Researcher: The surface this nanobody covers spans helices, loops and strands of a VVA0879 family protein from Ruthenibacterium lactatiformans.

The target sequence is: MKYKKIQTEQQWLNEGIAKYGAWIPNWRFKCPCCGRINTAEEFDKVGLDVEDASQFCIGNFKKKTGCNYATMRTISRHNEGCRLIRFDDGRRLAVFDFSD

The starting nanobody is: QVQLVESGGGLVQAGDSLRLSCAASGRTSLIFVMAWFRQAPGKEREFVAAIKRYSDRTYYADSVRGRFTISKDNAKNTVNLRMNSLKSEDTAIYYCAAGSFRTRLGDPDPSEYPYWGQGTQVTVSS

Co-folded model of the target and the binder:
Amino acid sequence: MKYKKIQTEQQWLNEGIAKYGAWIPNWRFKCPCCGRINTAEEFDKVGLDVEDASQFCIGNFKKKTGCNYATMRTISRHNEGCRLIRFDDGRRLAVFDFSD
Amino acid sequence: QVQLVESGGGLVQAGDSLRLSCAASGRTSLIFVMAWFRQAPGKEREFVAAIKRYSDRTYYADSVRGRFTISKDNAKNTVNLRMNSLKSEDTAIYYCAAGSFRTRLGDPDPSEYPYWGQGTQVTVSS
Repeated sequence: MKYKKIQTEQQWLNEGIAKYGAWIPNWRFKCPCCGRINTAEEFDKVGLDVEDASQFCIGNFKKKTGCNYATMRTISRHNEGCRLIRFDDGRRLAVFDFSD
Repeated sequence: QVQLVESGGGLVQAGDSLRLSCAASGRTSLIFVMAWFRQAPGKEREFVAAIKRYSDRTYYADSVRGRFTISKDNAKNTVNLRMNSLKSEDTAIYYCAAGSFRTRLGDPDPSEYPYWGQGTQVTVSS
């Protein structure tokens, strides 16, 4: 599988902080399937974890907004629009790319 | 990386209240959730309560719901556990734990929390 980027958790956090600041609700993620920019804040407003904005397009939870793509649910050709985060214990998580 | 230090434990009577505090230091940007676990003698470490760092969402074990309140101060990187109506079965070592990006709010599995304090003893006598 080919991902846009493979990073440790700390590398990913540093990049997000440099781009958006340390307040995660301000972060913006691009769905690789439909191209929608999903914000951590809009996930919070529908009662979801702010970090879910990096793994699910908002259309999984709101009608007529975004699409139903999720990084961990499908063997998908959209992986080139995603990042792979590696944790110290060897576990991995696919996340959406940051917005421009 | 992350250091967690608990305080506020002690000996109290049944029906009393007690407040625990946990201070986080180091690379606190790695923290997405803060939680309390407890371990009674001869028992497994069990989940008590958790709070999200980036929202006001909380989760409580059924055994403490309505009696315990978790709160936070993000500016000071602290989390607190106010324990009311204490019972003898609340006697345990209370541990502060911190979860990473992948840790879900209220996850009962201790292995899902990468950072731990040393614990503070709470003893409730009848």

Modeller: That surface mixes hydrophobic and charged side chains, and all three CDR loops reach it. Every structure and outcome here is computed, with nothing measured. Numbering is sequential along each chain, with no antibody scheme. Each mutant is built on and compared with the baseline, the best design so far.

Researcher: Suppose I drop S29Y from the panel. Would I miss a better predicted binder?

Modeller: No, it is predicted to bind about the same. The binder's S29, in CDR1, only grazes the target's helical Q10, L13 and I17. Tyrosine rests against I17, apparently too small a gain to matter, so the baseline stays.

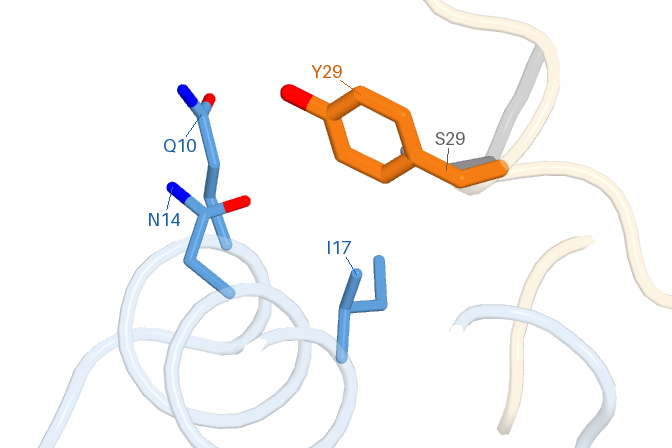
S29Y near target Q10, N14 and I17, with the old side chain gray, the new one orange and target residues blue. These views use one predicted model apiece and draw its polar contacts as dashes; the text counts only contacts that most of the models share.

Researcher: In what direction, if any, would S29H move binding?

Modeller: Predicted binding stays about where it is. Histidine leans on the target's L13 and I17, which serine hardly reaches. Either ring fits here without a clear benefit, and serine remains.

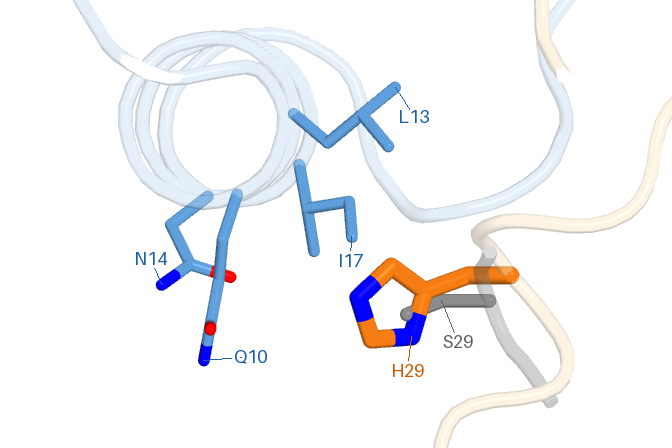
S29H beside target Q10, L13, N14 and I17.

Researcher: Tell me whether the Y54P mutant gains or loses affinity.

Modeller: It loses a great deal of predicted affinity. The binder's Y54, in CDR2, lies against the target's W23, I24 and P25, and with proline no reliable binding arrangement emerges. Proline gives up the broad aromatic face and restricts the backbone, and either could be responsible.

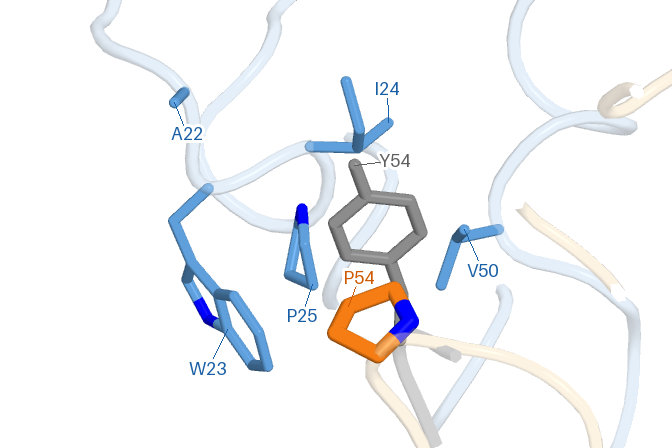
Y54P overlaid on the baseline pose, with target A22, W23, I24, P25 and V50.

Researcher: Would leaving out K52E+R57L mean missing a better binder?

Modeller: No, predicted binding falls sharply. In the binder's CDR2, K52 forms a salt bridge with the target's E51, and R57 with its D49. The mutant has no dependable placement. Putting an acid and a hydrophobic side chain opposite these carboxylates probably spoils the charge match, though the pair can't show each change's share.

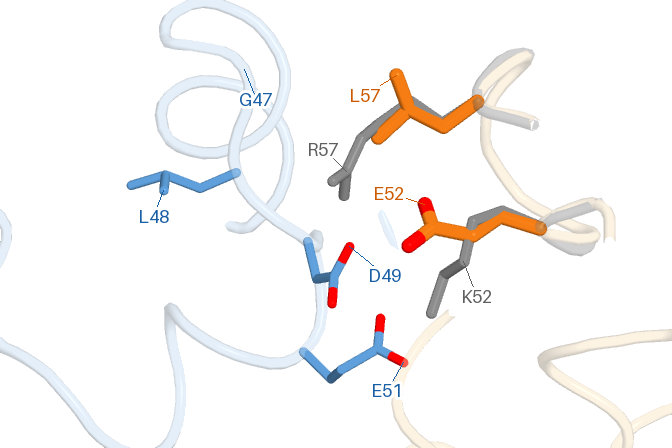
K52E+R57L overlaid on the baseline pose, with target G47, L48, D49 and E51.

Researcher: Which way, if any, does F32D move binding?

Modeller: Steeply downward, in the prediction. The binder's F32, in CDR1, nestles against the target's L13, I24 and E51, while the mutant's docking is uncertain. Aspartate likely suits neither the greasy side chains nor the neighbouring acid.

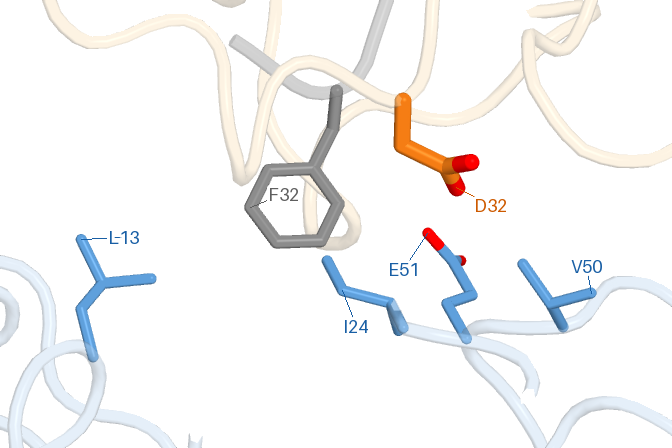
F32D among target L13, I24, V50 and E51.

Researcher: Does R102S gain or lose affinity?

Modeller: It loses predicted affinity. The binder's R102, in CDR3, presses on the target's strand residues F87 and R91, despite sharing R91's positive charge. Serine stays against F87 and hydrogen-bonds to R91, including through backbone, while the binder's R57 adds packing on the target's D49. That all sounds favorable, so the contacts don't explain the decline. Arginine stays.

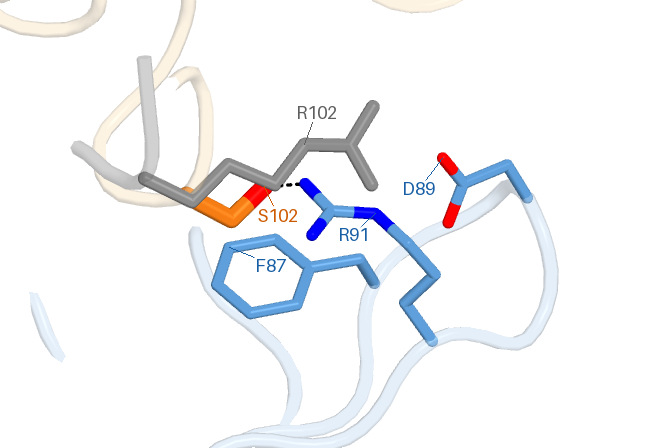
R102S near target F87, D89 and R91.

Researcher: If I skip R104D, do I miss a better binder?

Modeller: No, binding is predicted to decline. The binder's R104, in CDR3, makes salt bridges to the target's D49 and D52. Aspartate presumably turns that attraction into repulsion, and the mutant can't be placed with confidence.

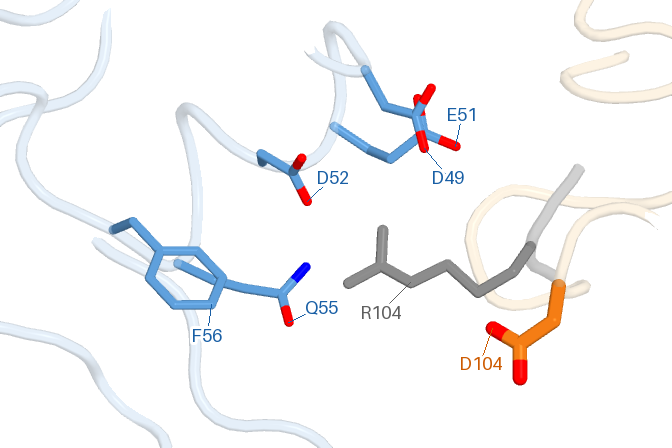
R104D with target D49, E51, D52, Q55 and F56.

Researcher: In what direction, if any, would L30R+M34T move binding?

Modeller: Upward, by the prediction, and this becomes the baseline. The binder's L30, in CDR1, merely brushes the target's E9, Q10 and L13. Arginine lies along Q10, hydrogen-bonds to it and forms a salt bridge with the target's D88, while the binder's R27 gives up its own hydrogen bond to Q10. Position 34 has no lasting target contact as methionine or threonine. A long, charged side chain plausibly suits this polar edge, but T34 could act indirectly, so neither change gets sole credit.

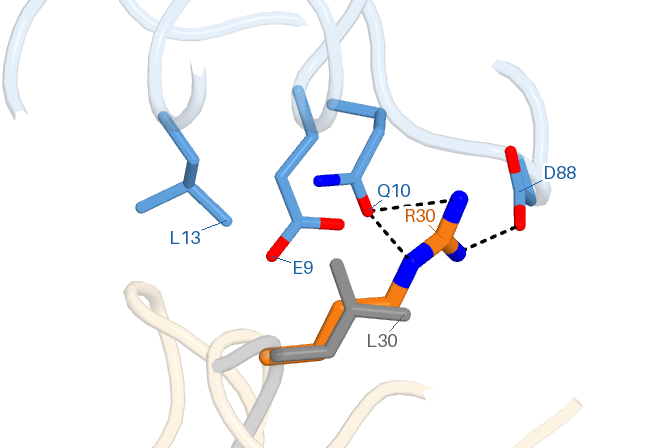
L30R beside target E9, Q10, L13 and D88.

Researcher: Tell me whether E112K gains or loses affinity.

Modeller: It loses heavily in predicted affinity. The binder's E112, in CDR3, pairs with the target's R91 in a salt bridge. Lysine would set positive against positive, a likely reason the mutant finds no convincing fit.

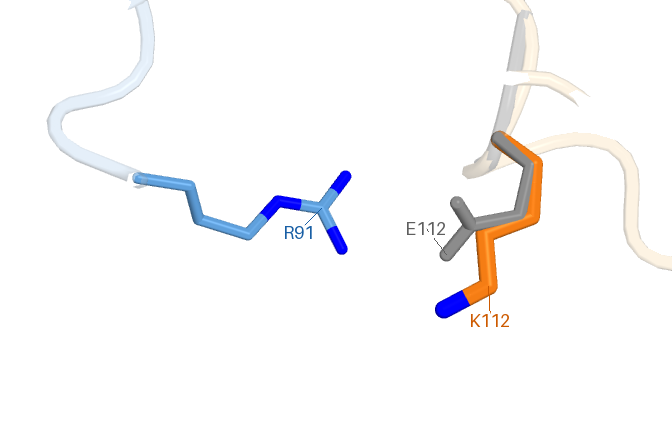
E112K overlaid on the baseline pose, with target R91.

Researcher: Would dropping R57S cost me a better binder?

Modeller: No, it is predicted to bind far more weakly. The binder's R57 rests on the target's loop at G47 and forms a salt bridge with D49. Serine has neither the reach nor the charge, and no trustworthy complex results. This isolates position 57, and the need for a long, positive side chain would also fit the earlier leucine mutant.

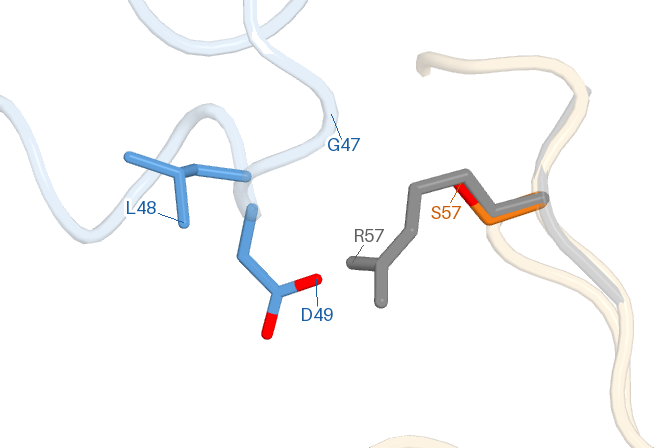
R57S overlaid on the baseline pose, with target G47, L48 and D49.

Researcher: Where, if anywhere, does S100K take binding?

Modeller: Far downward, as modelled. The binder's S100, in CDR3, only skims the target's E9 and F87, and the lysine mutant has no well-defined pose. Such light contacts don't explain the loss, though there may be too little room for a long side chain.

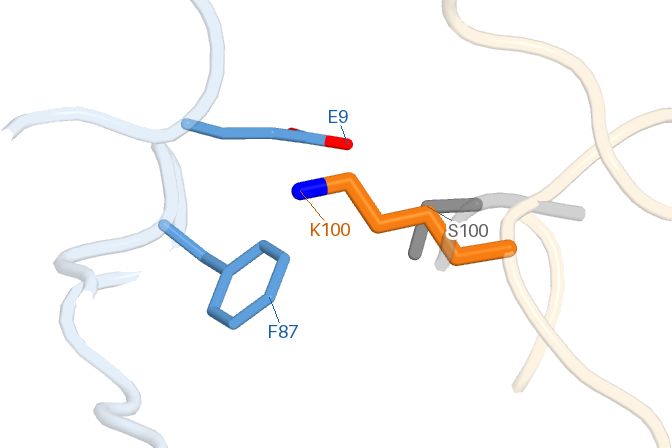
S100K overlaid on the baseline pose, with target E9 and F87.

Researcher: Does S55D+R104H gain or lose affinity?

Modeller: It loses much of its predicted affinity. The binder's S55, in CDR2, just reaches the target's D44, so aspartate would bring acid near acid. Histidine is shorter than arginine and mostly neutral, a poor substitute in R104's salt bridges to the target's D49 and D52. The mutant's position on the target is unresolved, and either change could be the cause.

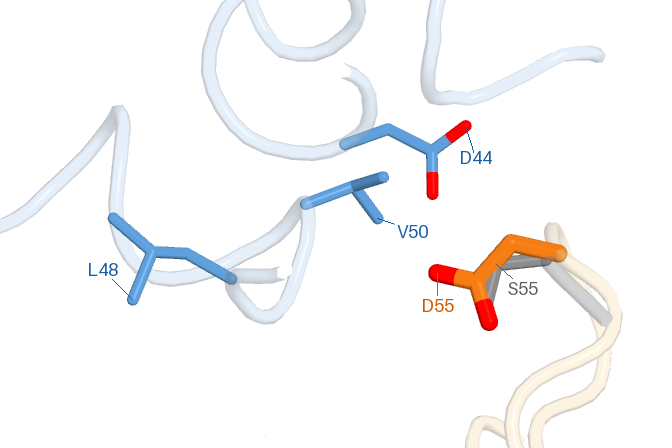
S55D overlaid on the baseline pose, with target D44, L48 and V50.

Researcher: Suppose F101R comes off the panel. Would I miss a better binder?

Modeller: No, predicted binding drops drastically. The binder's F101, in CDR3, sits among the target's W12, E51, F87, L93 and V95, a largely hydrophobic pocket between helices and strands. Arginine yields no credible docking. Burying its charge probably costs more than the nearby E51 could repay.

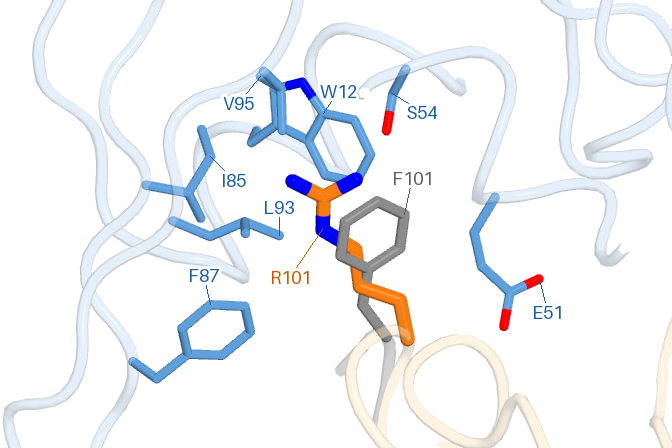
F101R overlaid on the baseline pose, with target W12, E51, S54, I85, F87, L93 and V95.

Researcher: In what direction, if any, would R102G move binding?

Modeller: Predicted binding goes up, making this the new baseline. Arginine's packing on the target's F87 and R91 disappears, along with the like-charge pairing, and glycine makes a backbone hydrogen bond to the target's E51. The binder's F32 gains packing on V50, its S55 hydrogen-bonds to D49 and its S100 to R91, while its E112 loses the salt bridge to R91.

Serine also removed the charge, on an earlier baseline, yet fared worse, so relief of repulsion seems insufficient. Glycine's flexibility may let the loop settle differently.

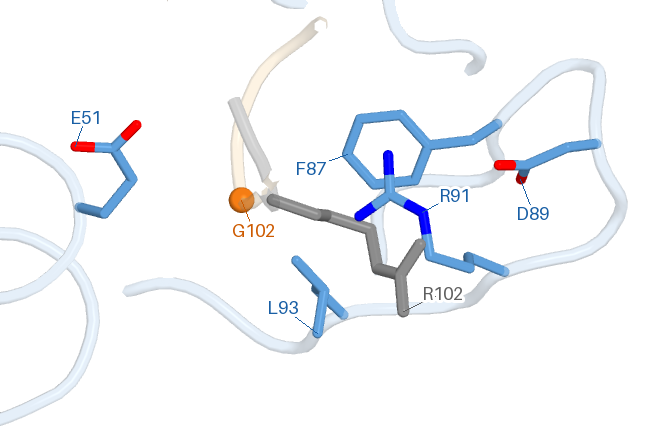
R102G with target E51, F87, D89, R91 and L93.

Researcher: Tell me whether S29Y gains or loses affinity on this baseline.

Modeller: It gains predicted affinity and is carried forward. Where serine hardly meets the target's Q10, L13 and I17, tyrosine now hydrogen-bonds to Q10 and covers both L13 and I17. The binder's R30 gains a salt bridge to the target's E9, while its K52 loses one to D49. Earlier, this tyrosine packed only against I17 and made little difference, so the intervening changes may have positioned CDR1 to use it.

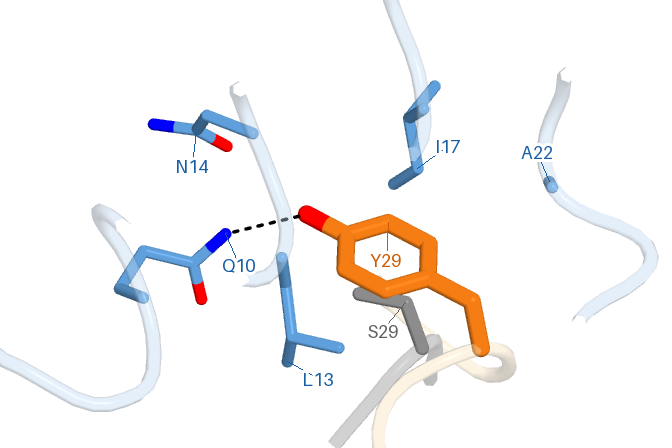
S29Y beside target Q10, L13, N14, I17 and A22.

Researcher: Would omitting T103V+L105V mean missing a better binder?

Modeller: No, predicted binding is about the same. Neither of these binder CDR3 positions holds a steady target contact in the baseline. V103 just grazes the target's R91, and V105 stays clear. The binder's K52 regains its salt bridge to D49 while its R57 loses a hydrogen bond to the target's L48 backbone, perhaps an even trade. The baseline stays.

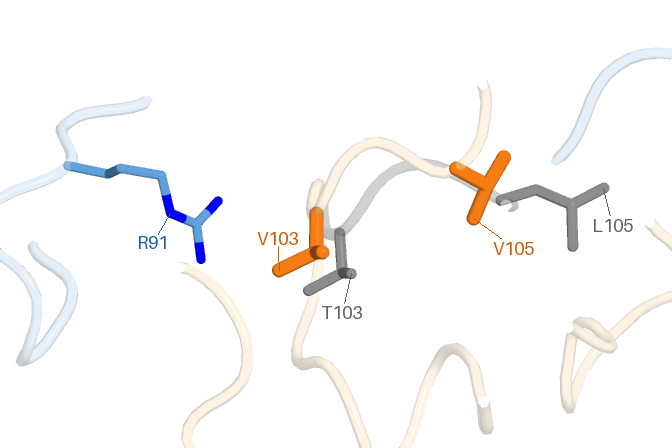
T103V+L105V, with target R91.

Researcher: Which design comes out best overall?

Modeller: The one carrying S29Y+L30R+M34T+R102G. It is predicted to bind far better than the start, though confidence in its interface is only moderate.

Its sequence is: QVQLVESGGGLVQAGDSLRLSCAASGRTYRIFVTAWFRQAPGKEREFVAAIKRYSDRTYYADSVRGRFTISKDNAKNTVNLRMNSLKSEDTAIYYCAAGSFGTRLGDPDPSEYPYWGQGTQVTVSS

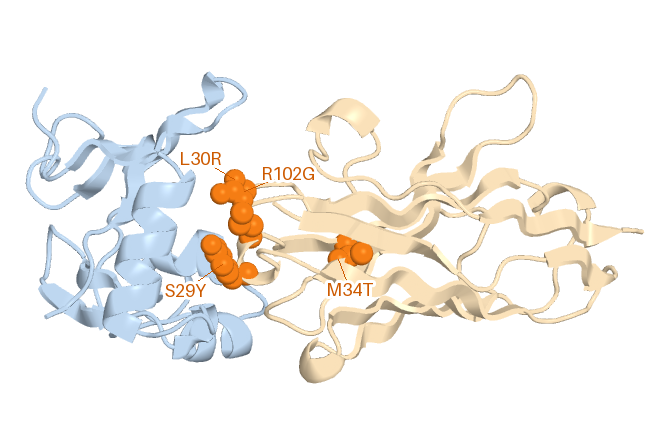
The final complex, with the target pale blue, the binder pale orange and the side chains that differ from the start as orange spheres.

Researcher: What does this target want from a binder?

Modeller: The predictions favor aromatic side chains on its hydrophobic patches: binder F101 in the pocket of W12, F87, L93 and V95, F32 against I24 and V50, and Y54 over W23, I24 and P25. They favor positive charge facing its acids, with binder R57 at D44 and D49 and, less directly tested, K52 at E51. Along the helix from E9 to I17, they favor binder Y29 and R30, although tyrosine's benefit depends on the background and arginine arrived together with T34. At binder position 102 they prefer glycine, whose backbone reaches the target's E51.

They disfavor charge at binder positions 32 and 101, proline at 54, lysine at 100, serine at 102 and a short, neutral side chain at 57. Reversing the charge of binder R104 or E112 is also disfavored on the baselines where it was tried, though neither keeps its salt bridging in the final model.